# Exploring a minibinder interface on a YbjN domain

The target is a YbjN domain-containing protein from Planctomycetia, and the sequence used here may cover just one domain of it.

Target sequence: MTAAYEELIHLLDEREIGYSASDDQAIRTDLRGEVGTYRIVAKVETEVDLFQVFGYSPLRVPEGCRPAIAEAVARANYGLRLGKFELDLDDGELRFQMAQILTFDTVGEDAIDRMIGTAINMLDMYLPAFLSVIYANELPKDAVGRVESACRRPSQTEGEDPEAGE

The site combines a helical surface, including Leu127, Leu131 and Tyr135, with loops around Val35, Leu59 and Asn137 and the strand residues Arg32 and Thr37. The binder is a 79-residue minibinder with three helices.

Starting binder: DFGDDDESFEDFEEKFEELRELFEKVLENHPQYYGFSEEEIEELFEQFEEFFEEMFESGSPKGIKLLERLIEAFKRKLQ

This is the structural model for those sequences.
């Protein structure tokens, strides 16, 4: 068990967040944002020295909307400093992904917390745009532009509650 | 006049039903939606209901505003 995985588990336990763990140093949990509930997958991949966080949209993109959502994803991603939205064009799965390279098998609990919070925050920010494209057939440029204007230009991710120490 | 705890389940249900009806009308009138299979339309409705029911149960103030925004967008599509 790597130090990064121990940091991840310690963080989740300290926050009293329920999760399921796999044999491969991965966890899965559902976390509520302001707009949706997102499946969070966090995993340590020691063979490639990566720590990854995925946040999954609760909604799949119907086949007819996938080209429009692909454009919306491209527009959203262009301004992001870290992480990206990913759309699986074969099954409509939409997710936000962040990764960090491990150094000496560690990431740090604060960094892990920020990565998870960023995934939730980015999904909260952009899901309304994606929903407008899917359900209201809004043009991707207009939908993404509107949410970015409300949140000032390309969002810089910040910890949601920089609750000072413990 | 009412506190947030008095926002009724009925108000949410009314907006949800309005959005559902508008959604069906938009599907009938827009070429993009004319390409959806019946299975895709059913999937859209299932995801739509599940998502907004969960948002309502969470008490999120952003959920109602999102419903209102979608209703306005659909109304504009229908003229």

Every structure and outcome here comes from computation, and no affinity has been measured. Each mutant is compared with the baseline, the best design up to that point.

1. Does L44V weaken or strengthen the binder's grip? Neither: the predicted grip is essentially unchanged. In the binder's second helix, Leu44 rests against the target's Pro62 and Tyr135, and its backbone hydrogen-bonds to that tyrosine. Valine loses the bond but reaches both residues, so a smaller hydrophobic side chain seems adequate. The baseline keeps leucine.

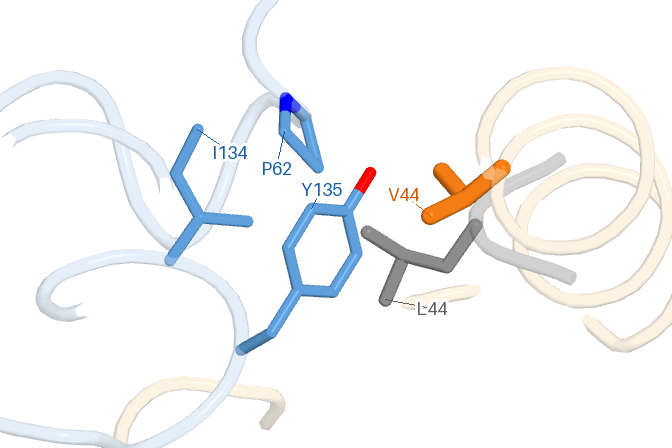
L44V beside the target's Pro62, Ile134 and Tyr135, with the old side chain gray, the new one orange and target residues blue. Here and below, any dashes link polar atoms that lie close in one sampled model; the text follows the consensus of the predictions, so the two can differ.

2. In which direction do E40R and F51L together push binding? Downward, in the prediction, which no longer places the binder reliably. Both sit in the second helix. Glu40 hydrogen-bonds to the backbone of the target's Glu63, despite their like charges, while Phe51 fills a hydrophobic patch formed by the target's Val35, Pro58, Leu59, Leu127 and Leu131. Leucine may be too small for that patch, although the arginine could also be responsible. Neither is kept.

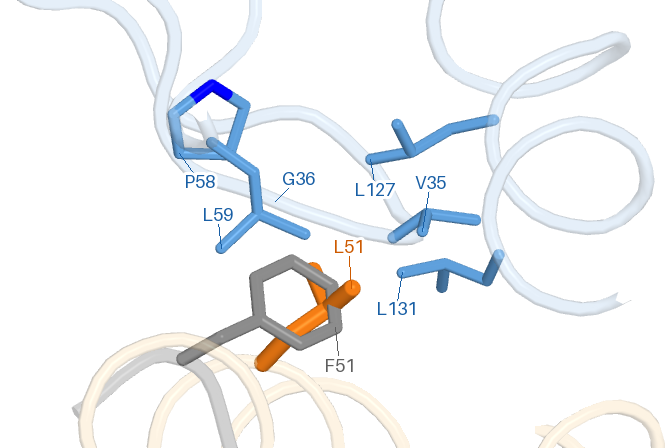
F51L among the target's Val35, Pro58, Leu59, Leu127 and Leu131.

3. What is the net effect of F23Y with Q47L? A predicted loss, with the binding mode left uncertain. Phe23, in the binder's first helix, touches the target's Tyr135. Gln47, in the second, lies along the target's Leu59 and Arg60 and hydrogen-bonds to the Arg60 backbone. The mutations add a hydroxyl to a nonpolar contact and remove a polar amide, and either could be costly. The baseline stands.

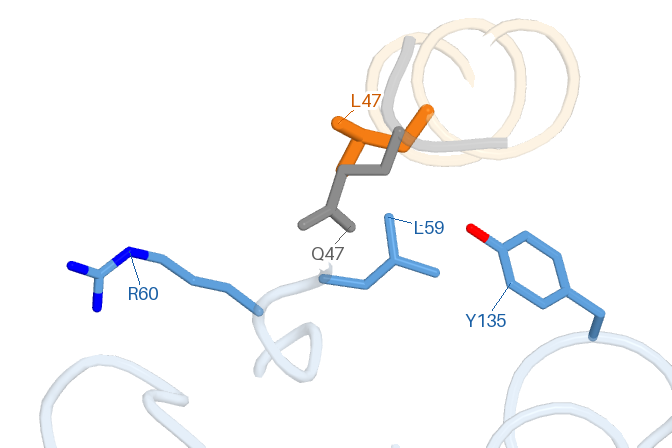
Q47L next to the target's Leu59, Arg60 and Tyr135.

4. Does the E54D and A73I mutant lose affinity? No, it is predicted to gain. In the second helix, Asp54 keeps glutamate's hydrogen bond to the target's Thr37 and adds a salt bridge to the target's Arg32. In the third, Ala73 only grazes the target's Ala136, whereas isoleucine settles against Ala136 and Glu138. The binder's His30 also gains a hydrogen bond to the target's Asn137, while Glu40 loses its backbone partner. Better charge pairing and fuller packing may both help, and both mutations enter the baseline.

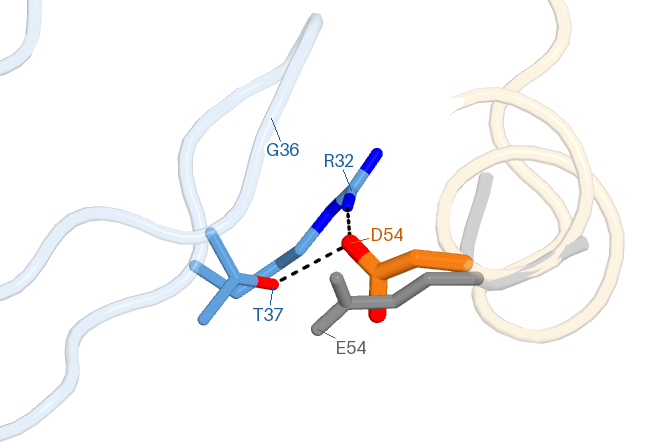
E54D with the target's Arg32, Gly36 and Thr37.

5. Is the grip weaker or stronger with L70K? Far weaker, by prediction, and no dependable bound structure emerges. Leu70, in the binder's third helix, sits against the target's Ser132 on a largely nonpolar stretch of helix. Lysine probably brings a charge into a sheltered spot with nothing to balance it. Leucine stays.

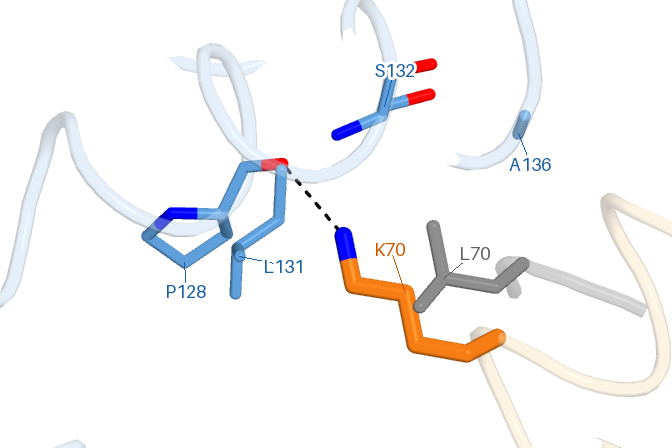
L70K facing the target's Pro128, Leu131, Ser132 and Ala136.

6. Which way do Q47V and F48Y move binding? Sharply downward in the model, which cannot settle on how the proteins meet. Valine cannot make the binder's hydrogen bond from Gln47 to the target's Arg60 backbone. Next door, Phe48 leans on the target's Tyr135, and an added hydroxyl might crowd that contact or be buried without a partner. The two effects cannot be separated, and both mutations are dropped.

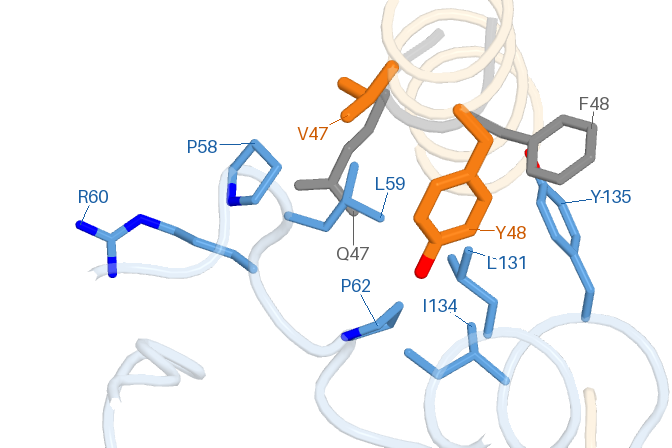
F48Y and Q47V near the target's Leu59, Arg60, Leu131 and Tyr135.

7. What does pairing Q47H with F48Y do overall? It brings a large predicted loss, again with no trustworthy placement. Histidine keeps a polar group beside the target's Leu59 and Arg60, yet the mutant fares badly, as the valine version does. Suspicion falls on the Tyr48 the two binders share, though it is never tested alone. The baseline is unchanged.

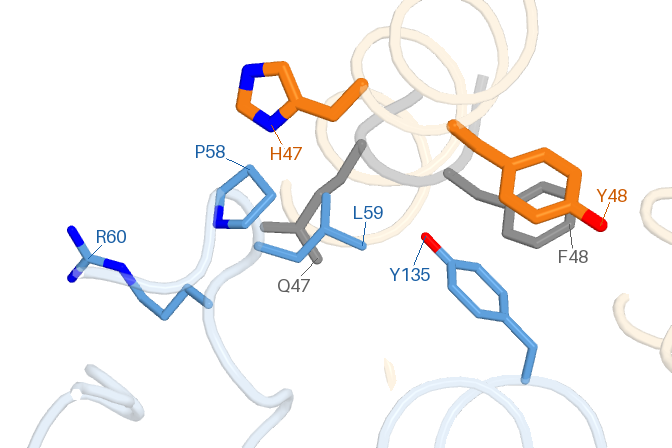
Q47H and F48Y with the target's Pro58, Leu59, Arg60 and Tyr135.

8. Does Y33L cost the binder affinity? Yes, the model expects a loss. From the loop after the first helix, Tyr33 contacts the target's Cys65 and hydrogen-bonds to its Ile134 backbone. Leucine, with neither ring nor hydroxyl, merely brushes the target's Asn137. The binder's Tyr34 and Phe36 pick up contacts, but His30 and Gln32 lose their hydrogen bonds to Asn137. The tyrosine appears to help position this loop, and it stays.

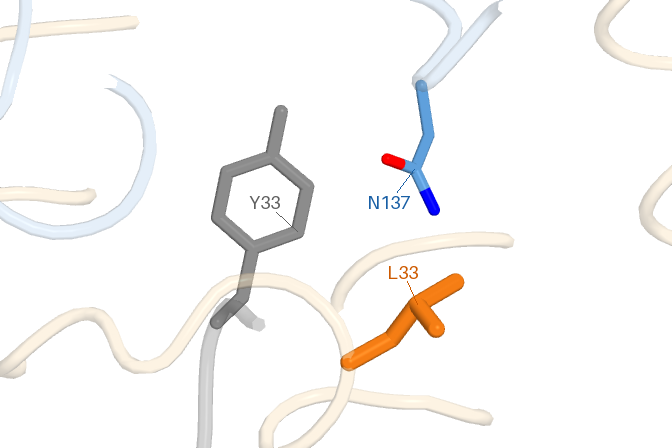
Y33L near the target's Asn137, with the old binder laid onto the new pose.

9. Do H30Q and S60Y loosen or tighten the grip? They are predicted to loosen it. Both are in binder loops. Gln30 reproduces histidine's contact and hydrogen bond with the target's Asn137. Tyr60 trades serine's hydrogen bond to the target's Glu34 backbone for packing against Glu34 and Val35, and the binder's Lys62 no longer nestles against Glu34. That makes the bulky tyrosine the likelier cause, without proving it. Neither is adopted.

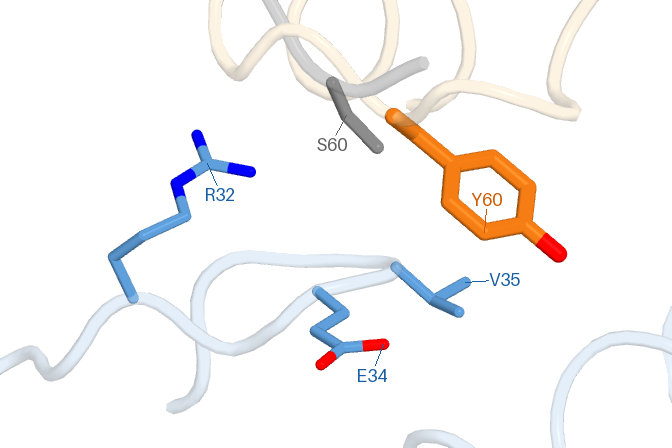
S60Y beside the target's Arg32, Glu34 and Val35.

10. Where does Q47E push binding? Nowhere much: the prediction stays about level. Glutamate loses the hydrogen bond to the target's Arg60 backbone and makes only glancing contact with Leu59 and Arg60. The contacts do not explain this tolerance, but it suggests that losing this bond is not enough to account for the earlier declines involving the binder's position 47. The baseline retains glutamine.

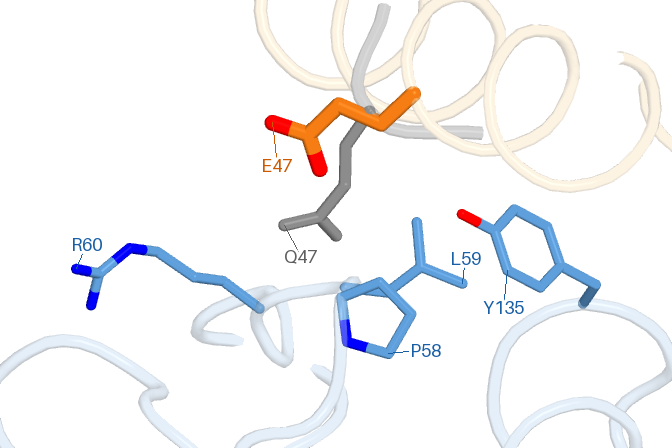
Q47E alongside the target's Pro58, Leu59, Arg60 and Tyr135.

11. What is the net result of F74Q? A gain in predicted binding. Phe74, in the third helix, lies against the target's Tyr135 and Ala136. Glutamine keeps the Ala136 contact and hydrogen-bonds to the Tyr135 backbone, plausibly satisfying an exposed polar group at the end of the target's helix. The binder's Phe45 and Leu70 gain contacts with Tyr135 and Ala136 respectively, although His30 and Gln32 give up their bonds to the target's Asn137. Gln74 joins the baseline.

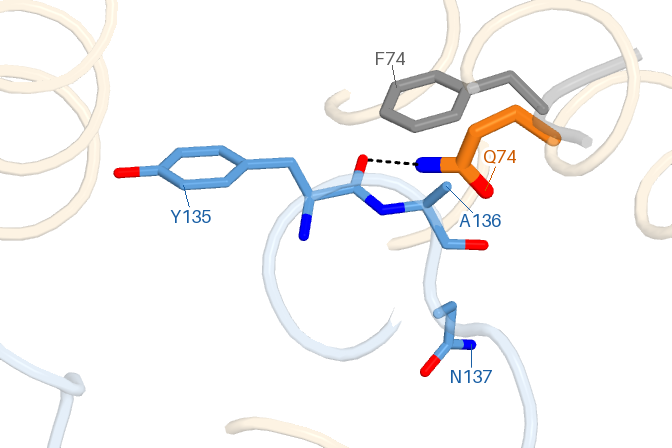
F74Q at the target's Tyr135, Ala136 and Asn137.

12. Is affinity lost with D54W and K62R? Yes, a great deal in the model. Trp54 still touches the target's Thr37, but loses aspartate's hydrogen bond to it and the salt bridge to the target's Arg32. In the binder's third helix, Arg62 contacts the target's Glu34 without lysine's salt bridge, and the binder's Ser58 also loses its bond to Arg32. Packing seems a poor substitute for this polar network, whichever mutation matters more. Both are discarded.

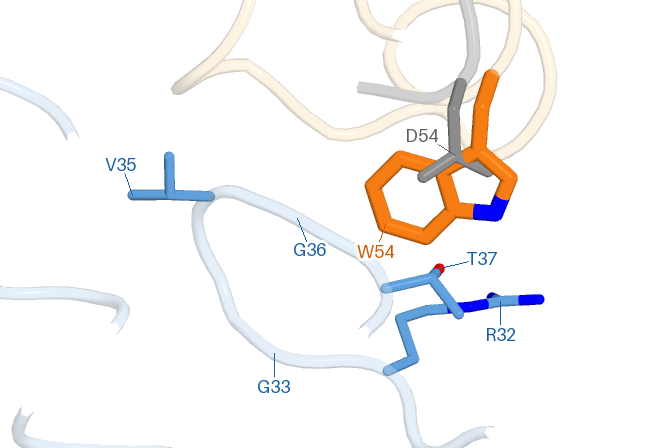
D54W near the target's Arg32, Val35 and Thr37.

13. Does F48L weaken or strengthen the hold on the target? It strengthens the computed hold. The binder's Phe48 now touches the target's Leu131 and Tyr135, and leucine keeps only Tyr135. Meanwhile, the binder's His30 and Gln32 regain their hydrogen bonds to the target's Asn137. A smaller nonpolar side chain may let the binder seat better, which would also fit the poor showing of the Tyr48 mutants. Leu48 is carried forward.

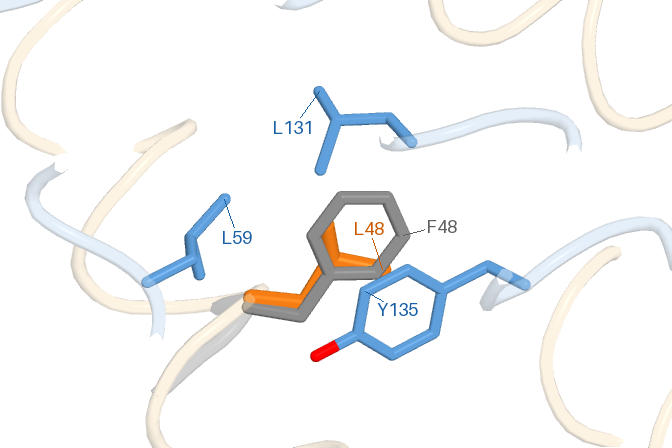
F48L with the target's Leu59, Leu131 and Tyr135.

14. In which direction do F36H and I73V take binding? Downward, according to the model. The binder's loop residue Phe36 covers the target's Pro62 and Gly64, while histidine touches Pro62 and Glu63 and hydrogen-bonds to the Gly64 backbone. Val73 retains isoleucine's contacts with the target's Ala136 and Glu138. However, the binder's Gln32 and Tyr33 lose hydrogen bonds, so a disturbed loop may outweigh the new bond. Neither mutation is kept.

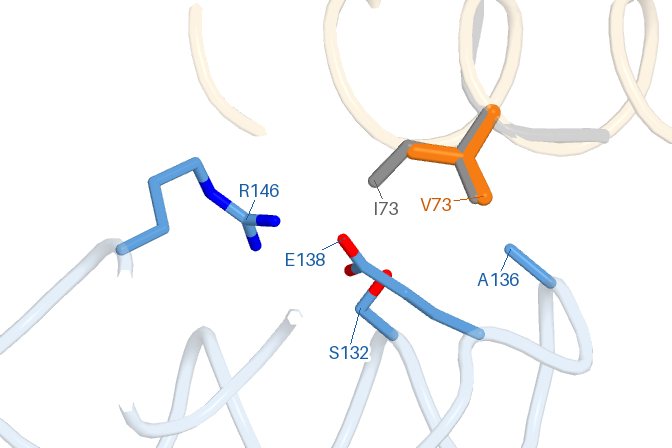
I73V among the target's Ser132, Ala136, Glu138 and Arg146.

15. What is the overall effect of F23N? A net loss in modelled binding. Asparagine replaces the binder ring's contact with the target's Tyr135 by a hydrogen bond to that residue's backbone. A similar trade helps at the binder's position 74, but here nonpolar bulk appears to be worth more, consistent with the decline of the mutant containing F23Y. Phe23 remains.

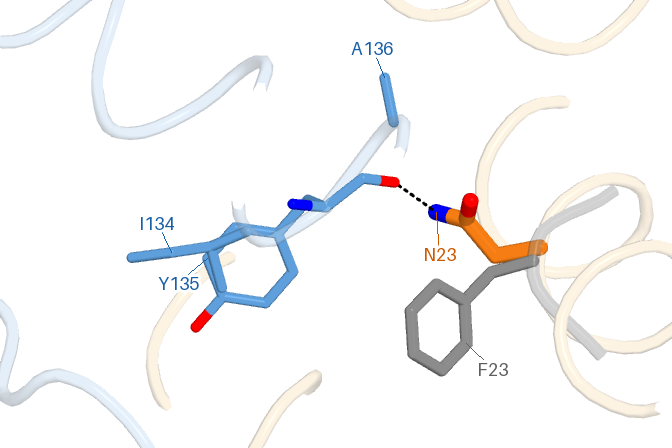
F23N beside the target's Ile134, Tyr135 and Ala136.

16. Does the F45M and D54N mutant give up affinity? Yes, the predicted drop is large. In the binder's second helix, Phe45 touches the target's Tyr135, and Asp54 engages the target's Arg32 and Thr37. Neither replacement keeps a lasting target contact. Asparagine is close to aspartate in shape, so the missing charge is a plausible cause, though the lost ring may contribute. The baseline holds.

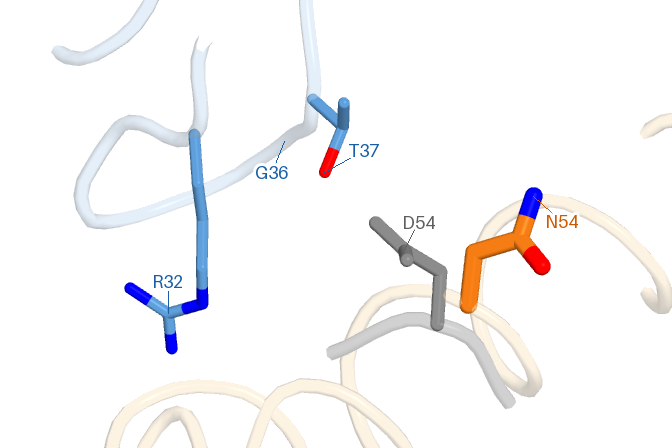
D54N with the target's Arg32, Gly36 and Thr37.

17. Do Y33W and I73V make the grip weaker or stronger? Weaker, in the prediction. Tryptophan keeps tyrosine's contacts with the target's Cys65 and Asn137 and adds Gly64, but its hydrogen bond goes to Asn137 in place of the Ile134 backbone. The binder's His30 loses hold of Asn137, perhaps displaced by the larger ring. Val73 again keeps the same partners, yet it appears in two weaker mutants and cannot be cleared. Both mutations are set aside.

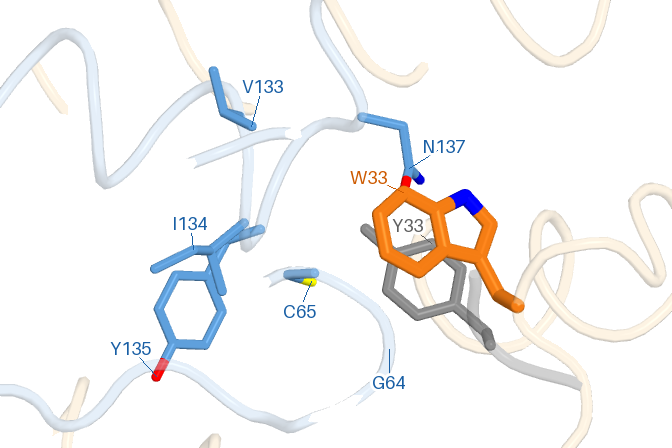
Y33W among the target's Gly64, Cys65, Ile134 and Asn137.

18. Which way do V26L and G59Y shift binding? Upward, by prediction. In the binder's first helix, Val26 has no persistent target contact, whereas the longer leucine reaches the target's Ala136. The binder's loop position 59 makes no stable contact as either glycine or tyrosine, and its Asp54 gains a hydrogen bond to the target's Thr37 backbone. Leucine offers the more direct explanation, but tyrosine could act through the loop's shape. Both are kept.

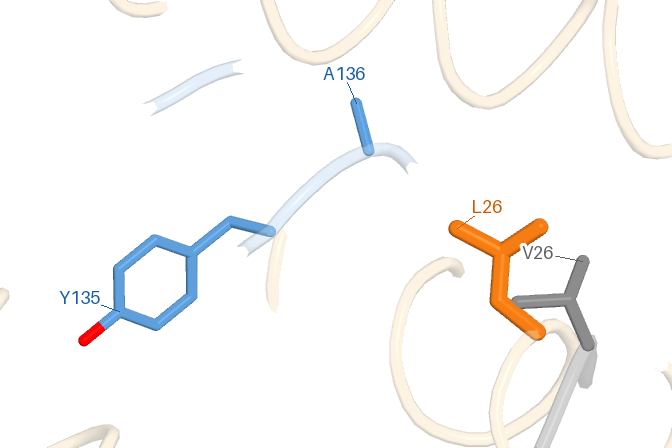
V26L next to the target's Tyr135 and Ala136.

The best design overall carries V26L, F48L, E54D, G59Y, A73I and F74Q. It is predicted to bind far better than the starting binder, with a confidently modelled interface.

Final binder: DFGDDDESFEDFEEKFEELRELFEKLLENHPQYYGFSEEEIEELFEQLEEFFEDMFESYSPKGIKLLERLIEIQKRKLQ

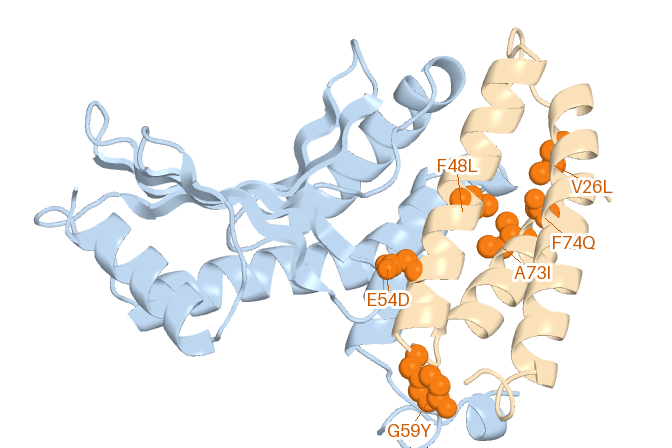
The whole final complex, with the target pale blue, the binder pale orange and side chains that differ from the start shown as orange spheres.

The predictions favor a binder that surrounds the target's Tyr135 and Ala136 with well-fitted nonpolar side chains: Phe23, leucine at 48 and 70, and leucine or valine at 44. Leu26 and Ile73 extend that surface, although each arrives with another mutation. The binder's Phe51 covers the neighboring hydrophobic patch between the target's Val35, Leu59 and Leu131.

Around this core, the models favor precisely placed polar groups. On the binder, that means glutamine at 74 for the target's Tyr135 backbone, tyrosine at 33 for its Ile134 backbone, and His30 and Gln32 near its Asn137. At the other edge, the binder's Asp54 pairs with the target's Arg32 and Thr37, while its Ser60 and Lys62 hold the target's Glu34. Binder position 47 accepts glutamine or glutamate.

The clearest things to avoid in the binder, judging by these predictions, are lysine at 70, asparagine at 23 and leucine at 33. Paired mutations also argue, less directly, against tyrosine at 48, a smaller residue at 51, bulk at 60 and losing the negative charge at 54.